Q: What are the two sequences?

A: The target is a thioredoxin domain-containing protein from Cafeteria roenbergensis: MASESASMLEGHVTVNDTAEFDAVLAAQTEAAAGKPVYAVFVGTPKPETGKSWCPDCVTAEPVIIATLADREGGARVMWCNVLRSEYKDHPEYPYRTHKLISLTSVPTVVKYVDGKVRAACVDDDCSKAARVRALLEA

The starting design is a 75-residue minibinder: NEERAERLRRIAEFFAEIIEAAGGDYSYAYVIAFLMRRLRNMGYSEEELIEIAEILAELLREAEERKRRREEKKQ

Structure prediction before any mutation:
């Protein structure tokens, strides 16, 4: 399991706590050494099903994963879980007010280069491979 | 190429079955990442992996709609 899990998660880090986002982005930016960092914002998996609480995230995840797996070597991925109880109907949710995120919906993918927003793919676009692939080329 | 497209759809259908069977025990993202990596290691092209992912997204969307209809009937 450890070797298989490490292989599956290589280039992935998971962010479950919104307070940790800035530190993780800074560390991933440094590790990327000028290559992109992709932050994926999706509803957390429900314990009983393993699926996101957000149906749109469930349908988009295969496209996001397959497309980002083809990212440039050295690029990093941050899988940023969004907890429904903190997000729904909370305009003050840290990811909504964060200047480098400005989260309006899940799923969302944001591309950072050297700590600055380069491009984003939002909501329904995350289920369209051409739209997610456009991030790789941006 | 109808034969190629049908093959990729059958692969996506098999993955959808694995994902549904895995429910609860693994996150969806983990299962998807594992399956896509296996296809890449078997030699499937970037274009084929993306096509499989889009078919899988369609199948998952249809499955969620069927679940929603069943829950409405229970009410």
């Amino acid at each position: 399991m450890a070797s298989e899990s490490a292989s599956m998660l290589e280039g992935h880090v998971t962010v479950n706590d919104t307070a940790e986002f800035d530190a993780v982005l800074a560390a991933q930016t440094e590790a990327a050494a000028g290559k992109p960092v992709y932050a994926v914002f999706v509803g957390t998996p429900k314990p009983e099903t393993g699926k996101s609480w957000c149906p749109d995230c469930v349908t988009a995840e295969p496209v996001i994963i397959a497309t980002l797996a083809d990212r440039e070597g050295g690029a990093r991925v941050m899988w940023c879980n969004v907890l429904r109880s903190e997000y729904k109907d909370h305009p003050e949710y840290p990811y909504r007010t964060h200047k480098l995120i400005s989260l309006t919906s899940v799923p969302t993918v944001v591309k950072y280069v050297d700590g600055k927003v380069r491009a984003a793919c939002v909501d329904d676009d995350c289920s369209k491979a051409a739209r997610v692939r456009a991030l790789l080329e941006a | 190429n109808e034969e190629r497209a049908e093959r990729l759809r059958r692969i996506a259908e098999f993955f959808a079955e694995i994902i549904e069977a895995a429910g609860g025990d693994y996150s969806y993202a983990y299962v998807i990442a594992f399956l896509m990596r296996r296809l890449r290691n078997m030699g499937y092209s970037e274009e084929e992996l993306i096509e499989i992912a889009e078919i899988l997204a369609e199948l998952l969307r249809e499955a969620e709609e069927r679940k929603r209809r069943r829950e409405e009937k229970k009410q």

Q: Where does the binder sit?

A: Its second and third helices cover the target's helical stretch around V58, P62 and I65. Bordering this are the target's N-terminal loop, its P45 to K51 loop, W79 on a strand, and a helix bearing A129 and R133. All structures and outcomes here are computed, with no experiment behind them. Each step is compared with the baseline, the best design so far.

Q: What does I32A do in the first step?

A: Predicted affinity falls sharply. I32, on the binder's second helix, rests against the target's P62 and I65, and with alanine the complex cannot be modelled reliably. A methyl group is probably too small to cover this hydrophobic patch.

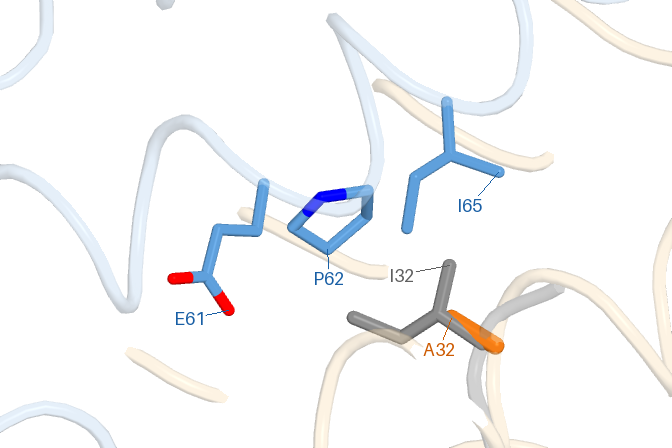
I32A beside target E61, P62 and I65, with the old side chain gray, the new one orange and target residues blue. Each close-up shows one of several predicted models, with close polar atoms joined by dashes; some don't hold up in repeat predictions, and the text doesn't count them.

Q: What about E54D, in the third helix?

A: The predicted effect is strongly negative. Binder E54 touches the target's A129 and hydrogen-bonds to its backbone. Aspartate keeps the charge but is one carbon shorter, so it may not reach.

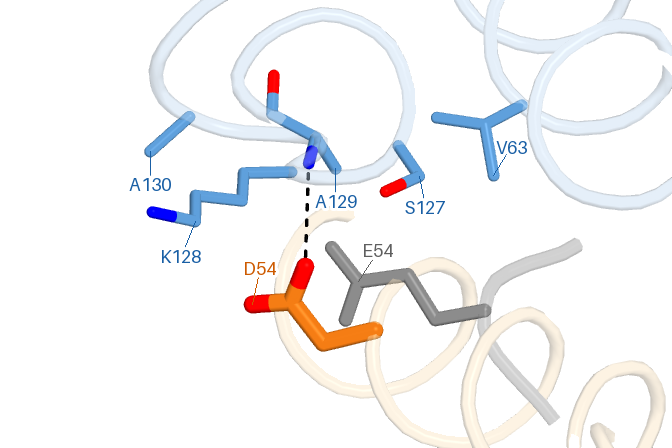
E54D with target V63 and S127 to A130.

Q: And Y28E, in the second helix?

A: This variant is predicted to bind far more weakly. Binder Y28 lies against the target's K51 and V58 and forms a backbone-to-backbone hydrogen bond with G50. Glutamate could pair with the lysine, but that apparently cannot replace the ring's broad surface.

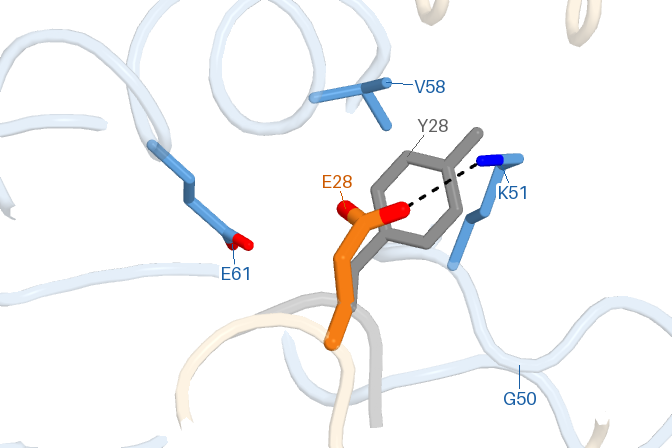
Y28E with target G50, K51, V58 and E61.

Q: How does G24Y fare?

A: Predicted affinity decreases greatly. G24, in a binder loop, only skims the target's P47 to G50. Tyrosine may crowd that loop or disfavor a backbone shape that glycine allows.

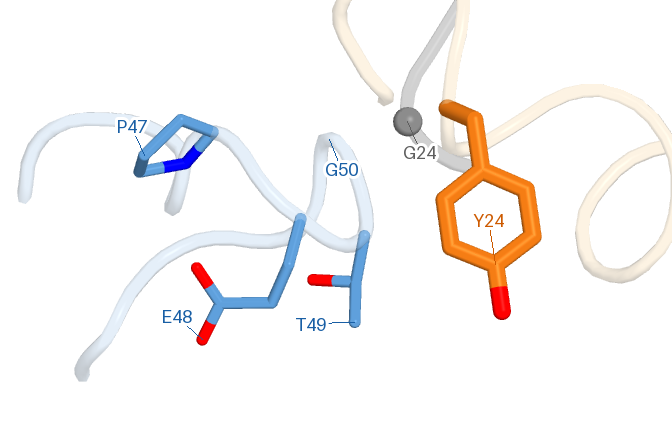
G24Y alongside target P47 to G50.

Q: What happens with E46I?

A: It is computed to be highly unfavorable. E46, on the binder's third helix, sits near the like-charged target D70 but forms a salt bridge with target R133. Isoleucine removes both repulsion and attraction, and the attraction may matter more here.

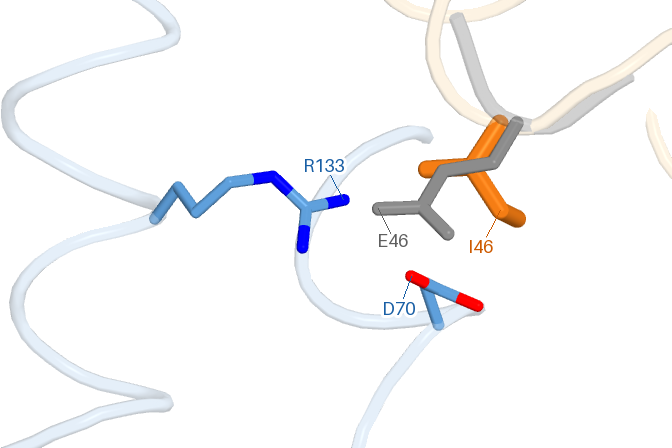
E46I overlaid on the baseline pose, with target D70 and R133.

Q: Back at position 54, what does E54V give?

A: Predicted affinity drops steeply. Valine's side chain cannot hydrogen-bond to the backbone of target A129. As with aspartate, the likely problem is losing a polar group at the right distance.

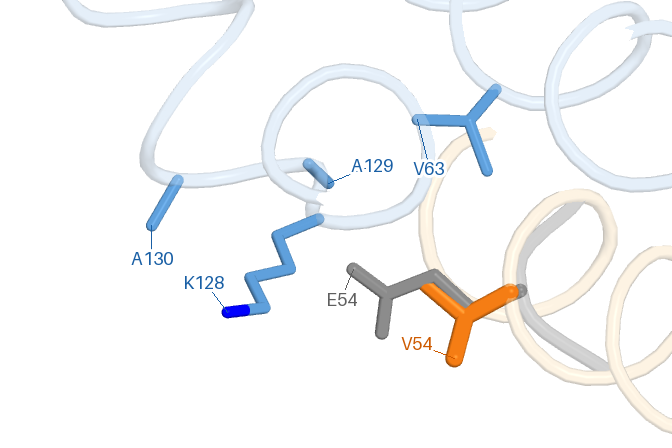
E54V overlaid on the baseline pose, with target V63 and K128 to A130.

Q: And A53K, next door?

A: The predicted effect is large and negative. Binder A53 nestles against the target's P62 and V63, where a long, charged lysine probably has neither room nor a partner.

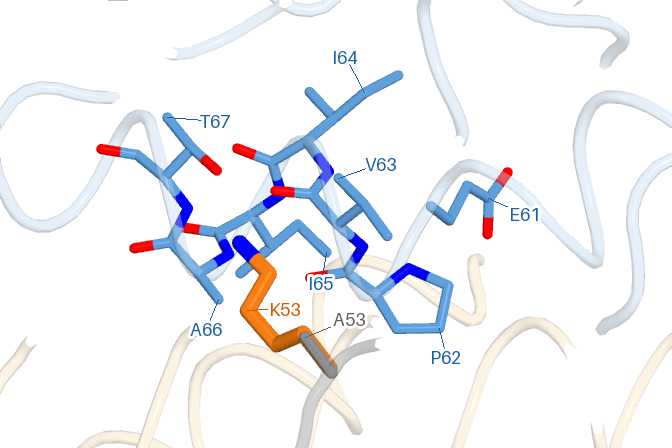
A53K overlaid on the baseline pose, with target E61 to T67.

Q: What comes of E64V?

A: Much weaker binding is predicted. E64, on the binder's third helix, only brushes the target's K51 and V58, which explains little. Losing a negative charge near the lysine could contribute, as could valine's poor fit in helices.

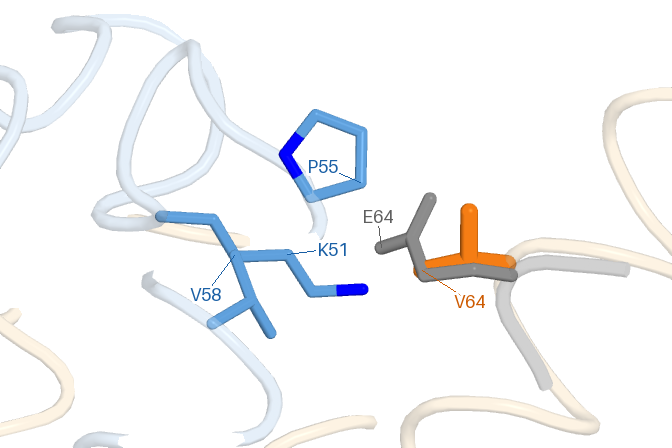
E64V overlaid on the baseline pose, with target K51, P55 and V58.

Q: How about Y28N?

A: Predicted affinity falls a long way. Neutral asparagine fares as poorly as glutamate, suggesting that the shared problem is losing the ring against target K51 and V58.

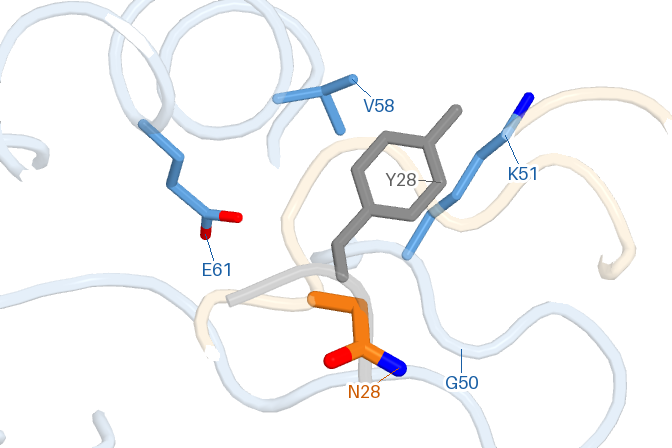
Y28N overlaid on the baseline pose, with target G50, K51, V58 and E61.

Q: What does S27T do?

A: It is computed to be very unfavorable, leaving the binder's placement uncertain. S27, in a binder loop, has only glancing contact with target P45 and G50. That does not explain why one added methyl group costs so much.

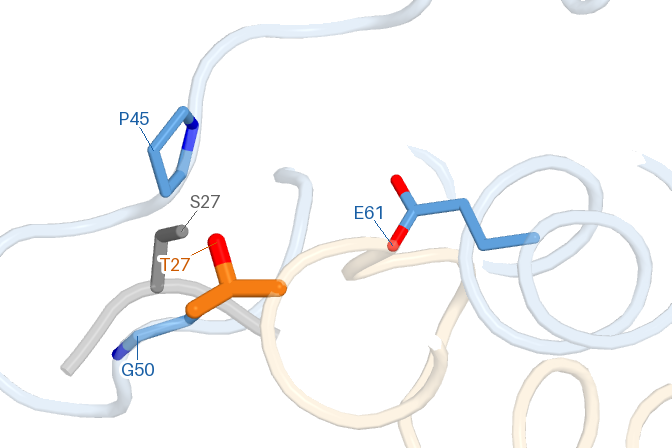
S27T overlaid on the baseline pose, with target P45, G50 and E61.

Q: And E54F?

A: Predicted affinity decreases markedly. Phenylalanine offers ample surface but no side-chain hydrogen bond to target A129. Together, the substitutions here suggest a need for both glutamate's length and its polar tip.

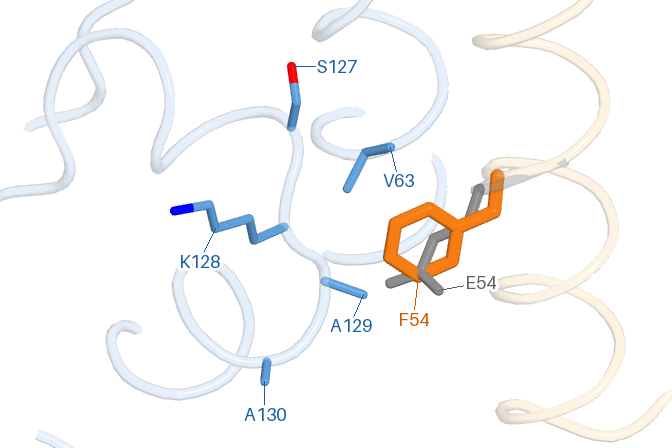
E54F with target V63 and S127 to A130.

Q: What about R37V, in the second helix?

A: The design is predicted to bind much more weakly. Binder R37 leans on M8 in the target's N-terminal loop. Short, branched valine may fail to reach it and may also unsettle the helix.

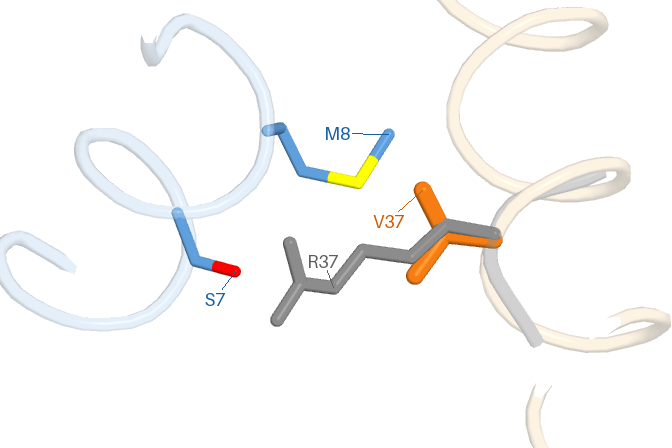
R37V overlaid on the baseline pose, with target S7 and M8.

Q: One turn along, how does R40W fare?

A: The predicted effect is heavily negative. Binder R40 just grazes the target's A66 and A69, so lost contacts say little. Tryptophan's rigid bulk may be hard to accommodate.

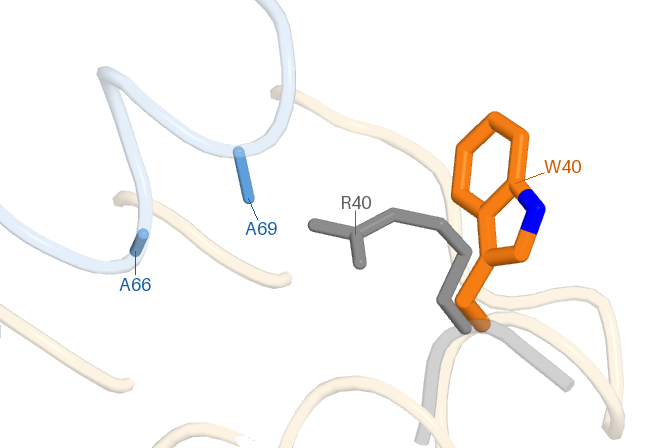
R40W overlaid on the baseline pose, with target A66 and A69.

Q: What happens with A29K?

A: Predicted affinity rises, and this becomes the baseline. A29, on the binder's second helix, touches target W79. Lysine keeps that contact and also reaches target L9, plausibly using its long hydrocarbon stem. Binder A33 now meets L9 too, and binder K67 is no longer close to the like-charged target K46.

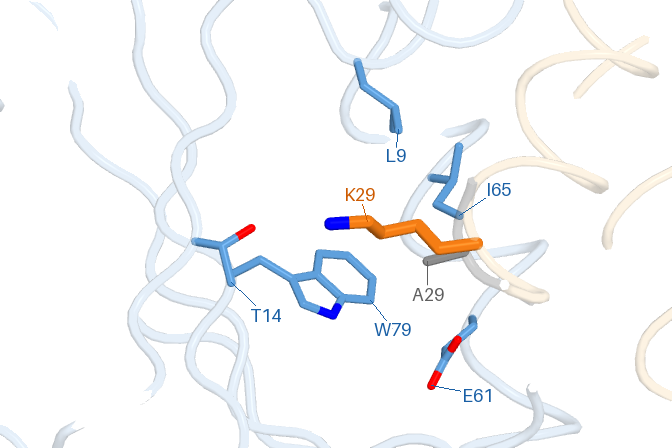
A29K with target L9, T14, E61, I65 and W79.

Q: With K29 in place, what does I19M do?

A: Predicted affinity increases greatly, so this edit is carried forward too. I19, on the binder's first helix, is marginally in contact with target K51, and methionine has no consistent target contact, so the effect is probably indirect.

Binder S27 gains contact with target P45, binder L60 with target V58, and binder R37 hydrogen-bonds to the backbone of target S5. Meanwhile, binder E20 loses its salt bridge to target K51, and binder Y28 loses contact with target E61 and a hydrogen bond to the backbone of V58. Methionine may subtly change how the binder's helices settle.

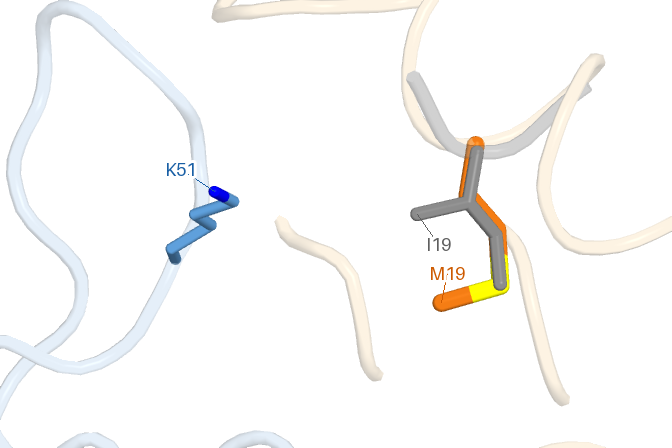
I19M with target K51.

Q: How does A33G compare with that baseline?

A: Predicted affinity falls substantially. A33, on the binder's second helix, touches target L9, whereas glycine only skims target M8 and I65. Binder M36 shifts from target M8 to A66, binder R40 loses M8, and binder R37 loses its hydrogen bond to target S5. Removing the methyl group probably loosens both the helix and its hold on the target's N-terminal loop.

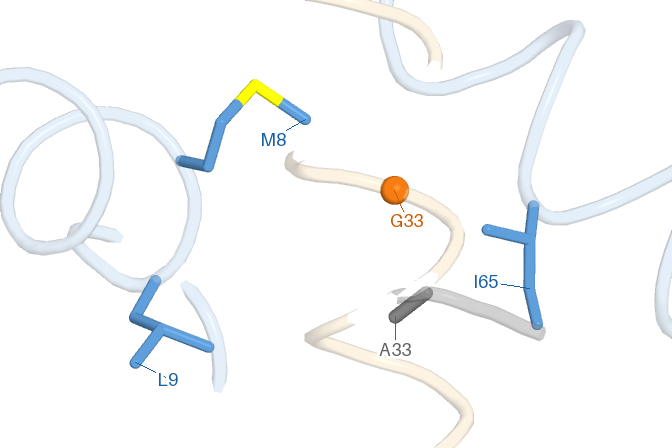
A33G with target M8, L9 and I65.

Q: And A33I?

A: Predicted affinity is essentially unchanged, so the baseline keeps alanine. Isoleucine retains target L9 and adds H12, I65 and W79. Binder K29 gains a hydrogen bond to target N81, and binder M36 and I50 gain target A66 and A129, respectively. However, K29 loses target L9, M36 loses target M8, and binder I32 loses target E61. The gains and losses seem to cancel.

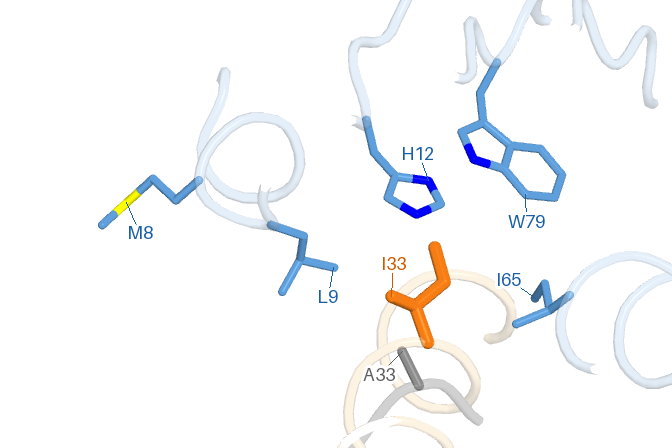
A33I with target M8, L9, H12, I65 and W79.

Q: What does A57Y give?

A: It is computed to be strongly unfavorable, with no dependable model of the complex. A57, on the binder's third helix, lightly touches target T59 and V63, and the gap is probably too narrow for tyrosine.

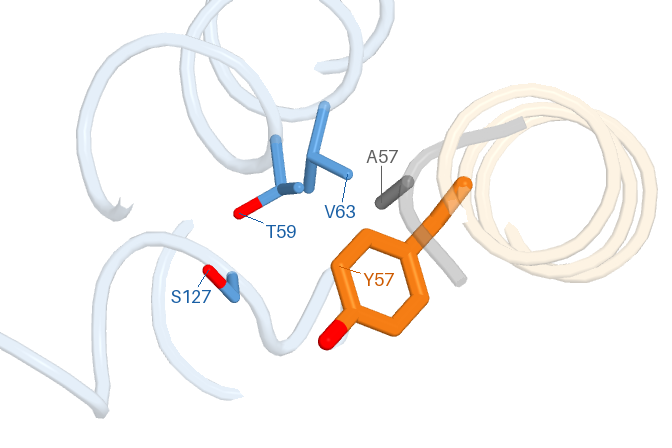
A57Y with target T59, V63 and S127.

Q: Which design is best overall?

A: The one carrying A29K and I19M, which has a confidently modelled interface and is predicted to bind far more tightly than the start: NEERAERLRRIAEFFAEIMEAAGGDYSYKYVIAFLMRRLRNMGYSEEELIEIAEILAELLREAEERKRRREEKKQ

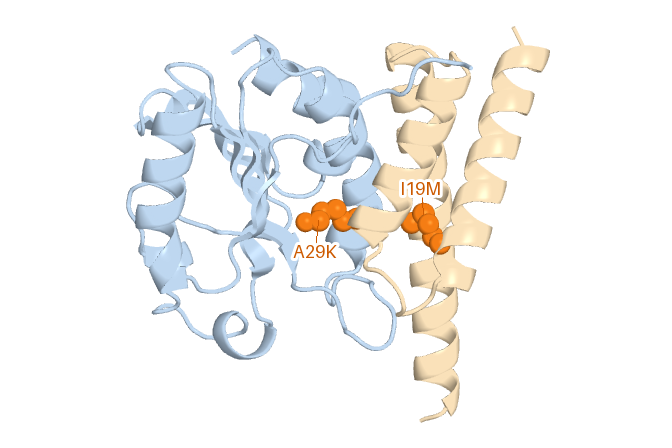
The final complex, with the target pale blue, the binder pale orange and the side chains that differ from the start as orange spheres.

Q: So what does this target want from a binder?

A: The predictions favor a close, mostly hydrophobic fit along the target's V58 to I65 stretch. On the binder, that means a ring at 28, a substantial nonpolar side chain at 32 and small residues at 53 and 57, with L56 and L60 adding coverage.

Around this core, they favor binder K29, which lies along target L9, I65 and W79 and hydrogen-bonds to T14. Alanine or isoleucine serves at 33, and methionine at 19 appears to help indirectly. Long polar side chains suit the edges: in the final model, binder E54 bonds to the backbone of target A129, binder R37 pairs with target E4, and binder E64 with target K51. Binder E46 and R40 are also worth keeping, although E46's salt bridge is absent from that model.

The predictions argue against trimming the binder's core contacts, trading its polar edge residues for hydrophobic ones, or enlarging G24, S27, A53 or A57. Even a position with little target contact may have little tolerance for change.